Designing a minibinder against a HEPN domain-containing protein

The binder covers a patch of helices and loops on its target, a HEPN domain-containing protein. Valine, isoleucine, leucine and proline offer nonpolar surface here, alongside an arginine and several acidic side chains.

The target sequence: MKLQDTGGRFMRNKELVNDWIKRAKSNLERAKAGRISQDVLYEDLCFDAQQCVEKSLKSLLVSLDVEFPWKHDIDVLFGLISKSGIKIPDDLKSAVILTRYAVHTRYPGLAEPVSEEDYQEALALAGKVFNWALKILREDKE

The starting binder, a helical protein of 75 residues: NADEEASRLRVNALRLIVEHQIEKIRRLLRRASSEDEKEEVRRQHIPPVEFFADHTRPKDEALYRRFLREIDALR

The two are predicted to dock like this:
Amino acid sequence: MKLQDTGGRFMRNKELVNDWIKRAKSNLERAKAGRISQDVLYEDLCFDAQQCVEKSLKSLLVSLDVEFPWKHDIDVLFGLISKSGIKIPDDLKSAVILTRYAVHTRYPGLAEPVSEEDYQEALALAGKVFNWALKILREDKE
Amino acid sequence: NADEEASRLRVNALRLIVEHQIEKIRRLLRRASSEDEKEEVRRQHIPPVEFFADHTRPKDEALYRRFLREIDALR
Repeated sequence: MKLQDTGGRFMRNKELVNDWIKRAKSNLERAKAGRISQDVLYEDLCFDAQQCVEKSLKSLLVSLDVEFPWKHDIDVLFGLISKSGIKIPDDLKSAVILTRYAVHTRYPGLAEPVSEEDYQEALALAGKVFNWALKILREDKE
Repeated sequence: NADEEASRLRVNALRLIVEHQIEKIRRLLRRASSEDEKEEVRRQHIPPVEFFADHTRPKDEALYRRFLREIDALR
């Protein structure tokens, strides 16, 4: 009776964590695919990289049972994770530069050109954050 | 002091974004082969960095003024 309610909630949180990771992985894999046609813009791939970071951090917050606002930037998500006692490696904190790629959809006049060099940088940062999130999620289960 | 820590994190994030963009603009200007190309780099890239730099002013006036000087040097 009470255990079923608790088990249901626990399984839903675990399912939600896995769903966020699945979505983050999907963004990472699209970014990794690169420009599969010349109509694919580097800014689209960098947006996918930014989404991978955002969703990776949300998966951690769900696993920690930490609520987060509907909309917020990468630095806010990092802050909530740090407040929960998880140390964020210094080399991952630079992922906040990917915030620019989400701004393109809100403020089109502020979209700077995105180069292949920018794309490779964004892809590398997204991969690092994703892998770090997976590592933390595995440690919490131990 | 959660509000104070959140403010420090936001200012640090803005600092990283602006510093990254300024260095990118410097590289683009160094690689530009004509004055027309340099002017196009400025037109395309300065307004975005000004946007993020402006957000530093309420939290860290000294950082904001530093960024204004660095951005002016790109012109």

All structures and outcomes here are model predictions, and experiments might tell a different story. Every swap is made in the binder, and residues mentioned with numbers above 70 belong to the target.

What happens if we swap L to Y at position 9, K to R at position 24 and P to F at position 48? The modelled interface deteriorates sharply, and the binder cannot be placed reliably. Binder L9 only grazes the target, but K24 forms a salt bridge with target D118, and P48 rests against L110 and E112. All three replacements are larger, so crowding is plausible, though no single swap can be blamed.

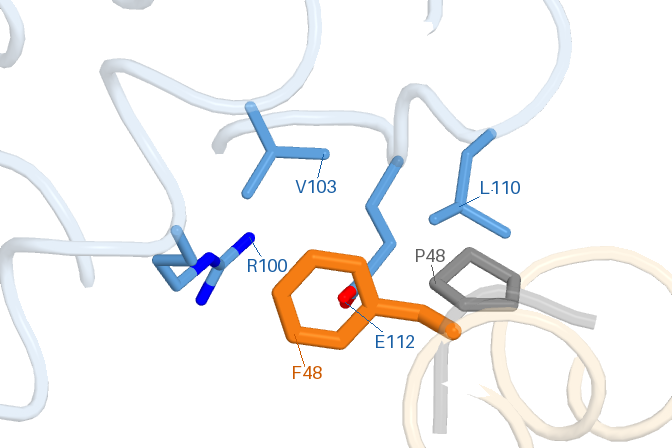
P to F at position 48 is shown near target R100, V103, L110 and E112, with the old side chain gray, the new one orange and target residues blue. Each close-up shows one of several predicted models, with close polar atoms joined by dashes; the discussion ignores those that don't recur across predictions.

What about F to Y at position 51? The modelled interface holds about level, and we keep the starting design. On helix 3, the phenylalanine lies against target Y107 and L110, while tyrosine retains only L110. This site seems to tolerate a hydroxyl without profiting from it.

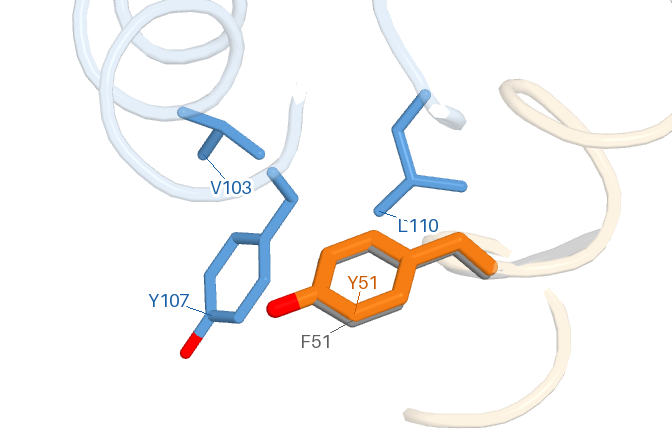
F to Y at position 51 is shown with target V103, Y107 and L110.

How does H to R at position 20 fare? It gives a far poorer predicted binder, with no dependable pose. From helix 2, the histidine leans on target I97 and hydrogen bonds to E121. Arginine could pair with a glutamate in principle, but may be too long to do both jobs here.

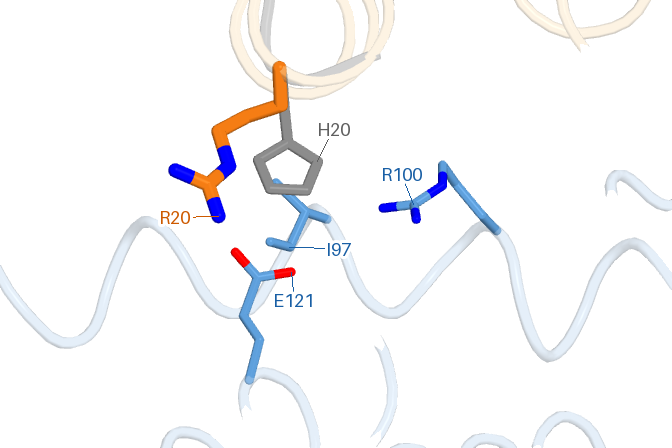
H to R at position 20 is overlaid on the earlier pose beside target I97, R100 and E121.

And L to A at position 9, A to L at position 13 and H to D at position 20? The modelled interface deteriorates badly, leaving the binder's placement uncertain. The small A13 sits against target D75 and V96, where leucine may not fit, and aspartate at 20 would bring negative charge toward E121. Either could contribute.

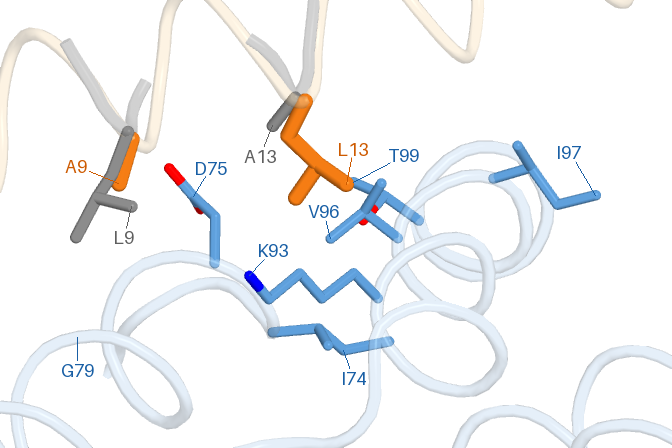
A to L at position 13 and L to A at position 9 are overlaid on the earlier pose near target D75, G79 and V96.

What does F to Y at position 52 do? This design is a poorer predicted binder. The phenylalanine on helix 3 touches target R100 and V103. Tyrosine loses V103, and binder I17 also loses R100. A polar hydroxyl may suit the valine's nonpolar surroundings poorly.

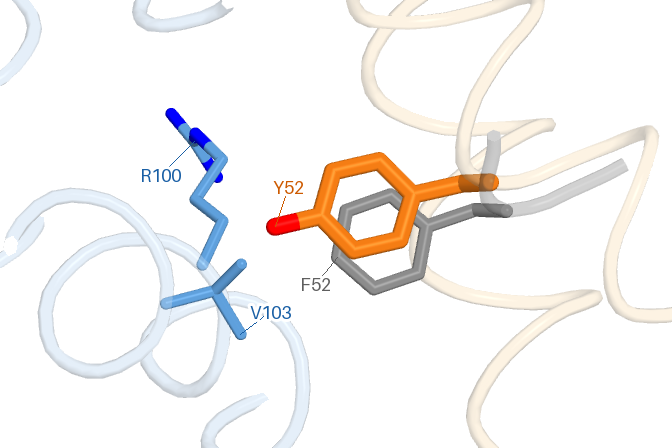
F to Y at position 52 is shown with target R100 and V103.

What if we combine L to M at position 9, L to A at position 16 and K to L at position 24? We get a much poorer predicted binder, without a settled pose. Binder L16 covers target V96, which alanine may not reach. Leucine at 24 cannot reproduce the lysine's salt bridge to D118 or its hydrogen bond to the P113 backbone. These likely costs cannot be separated.

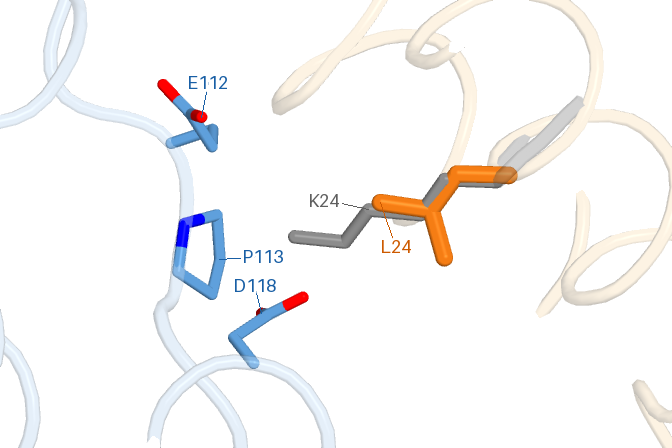
K to L at position 24 is overlaid on the earlier pose beside target E112, P113 and D118.

How about Q to I at position 44? The modelled interface deteriorates greatly, and no trustworthy pose emerges. The glutamine, on helix 3, rests on target P113. Isoleucine might seem a reasonable partner for proline, so that contact does not explain the loss.

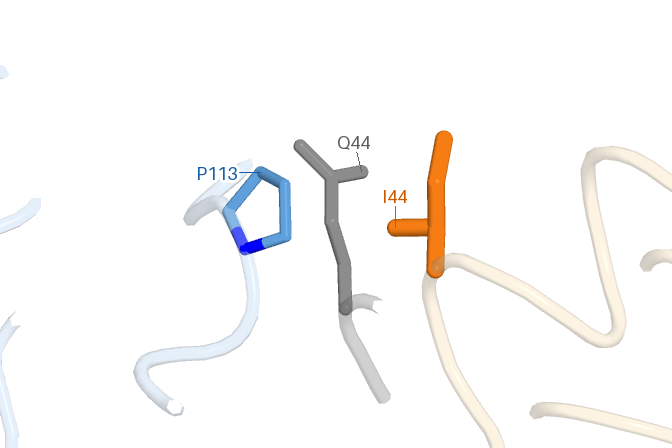
Q to I at position 44 is shown with target P113.

What follows from L to S at position 9, R to P at position 10 and R to H at position 31? The result is a far poorer predicted binder whose position is unresolved. Loop residue R10 forms salt bridges with target D73 and D75, and R31 on helix 2 forms one with E117. Removing both charges may matter, as may stiffening the loop with proline.

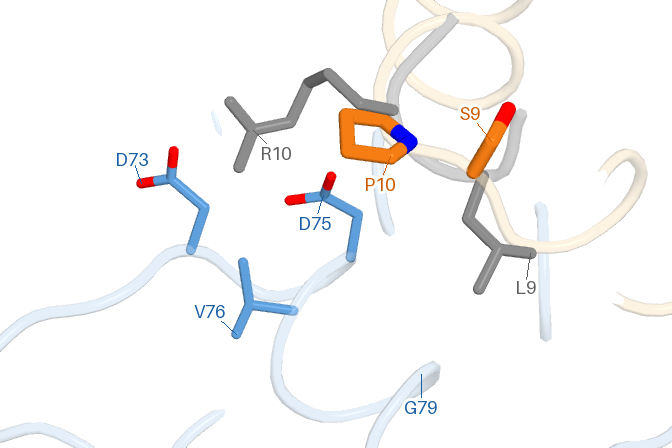
R to P at position 10 and L to S at position 9 are overlaid on the earlier pose near target D73, D75, V76 and G79.

Where does H to N at position 20 take us? The modelled interface deteriorates steeply, with no reliable placement. Asparagine can hydrogen bond, but it is shorter than histidine and has no ring, so it may fail to span target I97 and E121.

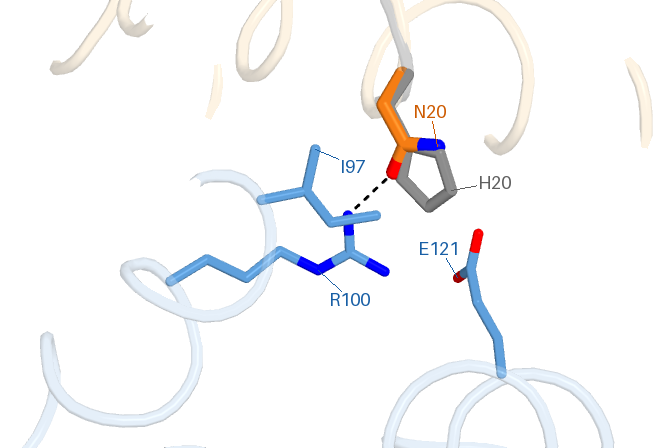
H to N at position 20 is shown with target I97, R100 and E121.

What happens with A to E at position 13? The modelled interface improves greatly, and this becomes the best design so far. On helix 2, glutamate keeps the alanine's contacts with target D75 and V96, reaches D73, and hydrogen bonds to T99. The pose shifts too: binder R8 meets K71, L9 meets T99, and R10 trades its salt bridge with D73 for a backbone hydrogen bond. The new arrangement apparently outweighs the cost of placing one acid near another.

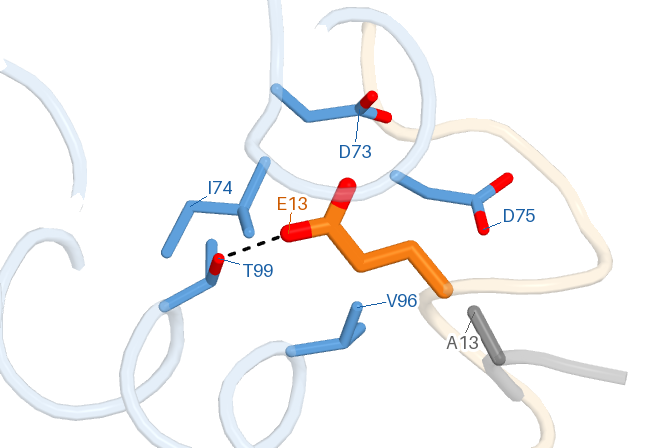
A to E at position 13 is shown with target D73, D75, V96 and T99.

With E13 carried forward, what do A to M at position 2, Q to Y at position 21 and Q to V at position 44 bring? They yield a much poorer predicted binder that cannot be confidently positioned. Binder A2 only brushes target V103, whereas Q21 lies along R100 and hydrogen bonds to E112, a fit tyrosine could upset. Valine at 44 also resembles the isoleucine that fared badly alone.

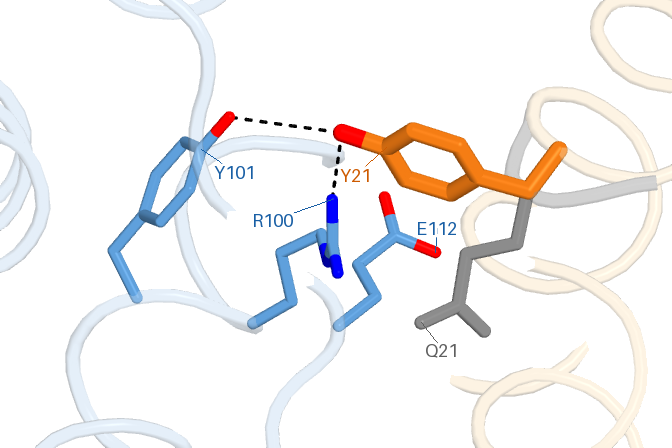
Q to Y at position 21 is shown with target R100, Y101 and E112.

What of N to D at position 1, L to K at position 9 and I to L at position 17? The modelled interface deteriorates severely, and the pose is uncertain. Binder N1 has no lasting contact, but L9 now sits on target T99, and I17 on T99 and R100. Added charge or altered branching could disturb that packing.

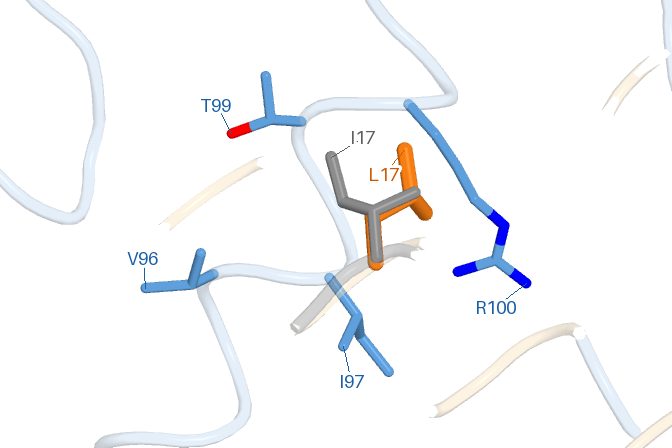
I to L at position 17 is overlaid on the earlier pose near target V96, I97, T99 and R100.

How do A to E at position 2, E to Y at position 5 and R to K at position 10 fare? Together they make a far poorer predicted binder. On helix 1, position 2 loses its faint touch on target V103, while tyrosine at 5 keeps V103 and adds R106. Lysine at 10 retains V76 but lacks the backbone hydrogen bond to D73. These modest differences do not readily explain so large a drop.

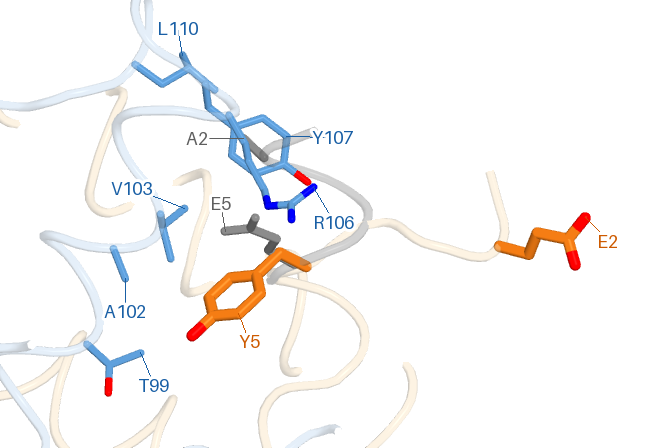
E to Y at position 5 and A to E at position 2 are shown near target A102, V103 and R106.

And H to Q at position 20? The modelled interface deteriorates sharply, leaving no credible pose. Glutamine has roughly histidine's reach and can hydrogen bond, yet fares like arginine and asparagine. The ring's shape is probably what suits the space between target I97 and E121.

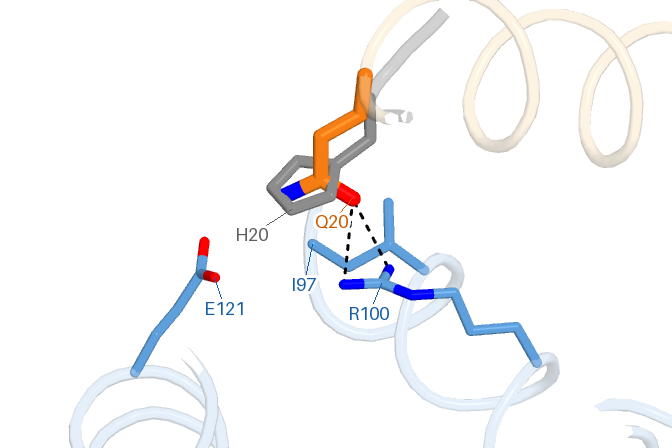
H to Q at position 20 is shown with target I97, R100 and E121.

What comes of R to W at position 8, K to R at position 24 and P to Q at position 48? This is a much poorer predicted binder. Tryptophan keeps contact with target K71 without the like charge, and arginine preserves the lysine's salt bridges to E112 and D118. Glutamine at 48 gives up A111 but hydrogen bonds to R100 and the L110 backbone. The contacts look reasonable and leave the outcome unexplained.

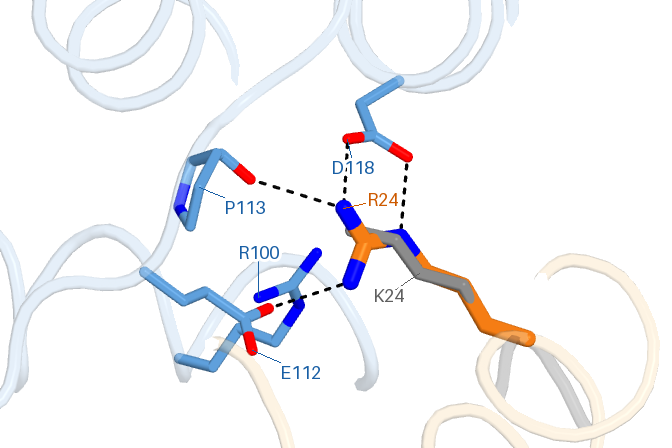
K to R at position 24 is shown with target R100, E112, P113 and D118.

What if we swap R to S at position 10, N to I at position 12 and E to A at position 13? The modelled interface improves, giving a new best design so far. Serine keeps the backbone hydrogen bond to target D73 and adds side-chain bonds to D73 and D75. Isoleucine stays against D75 without the asparagine's hydrogen bond, and alanine lets go of T99. The serine's bonds may compensate, but no design isolates them.

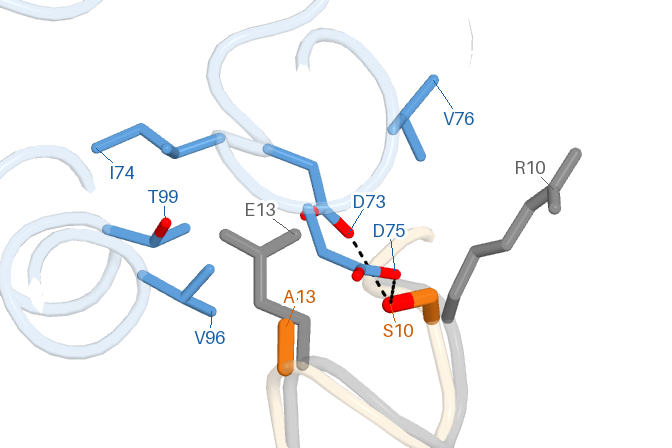
E to A at position 13 and R to S at position 10 are shown near target D73, D75, V96 and T99.

That design is the best overall, and a far better predicted binder than the start. With position 13 back to alanine, it differs from the start only by S10 and I12.

Its sequence: NADEEASRLSVIALRLIVEHQIEKIRRLLRRASSEDEKEEVRRQHIPPVEFFADHTRPKDEALYRRFLREIDALR

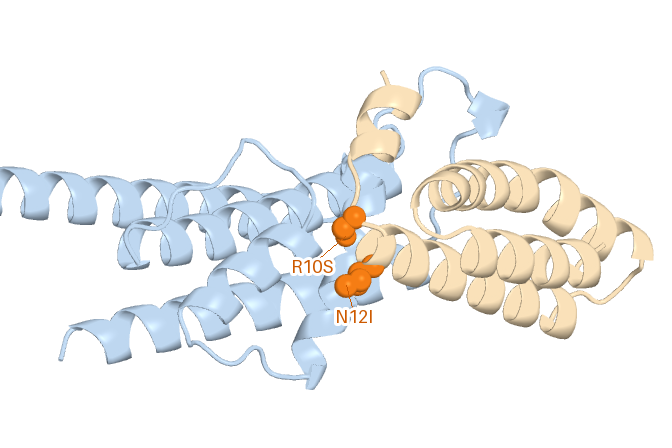
The final complex shows the target in pale blue and the binder in pale orange, with orange spheres for side chains that differ from the start.

So what does this target want? The predictions favor histidine at binder position 20, against target I97 and E121, glutamine at 44 beside P113, and phenylalanine at 52 against R100 and V103. Position 51 accepts phenylalanine or tyrosine. Near target D73 and D75, they favor either glutamate at 13 or the combination of S10, I12 and A13, suggesting that well-placed hydrogen bonds can serve better there than opposite charge alone.

The favored design also keeps nonpolar L16 and I17 over target V96 and I97, P48 against L110 to E112, polar Q21 bonded to E112, and positive K24 and R31 facing D118 and E117. These binder positions are swapped only in groups, so their individual importance is less certain. The predictions argue most directly against replacing H20, putting isoleucine at 44, or adding a hydroxyl to F52.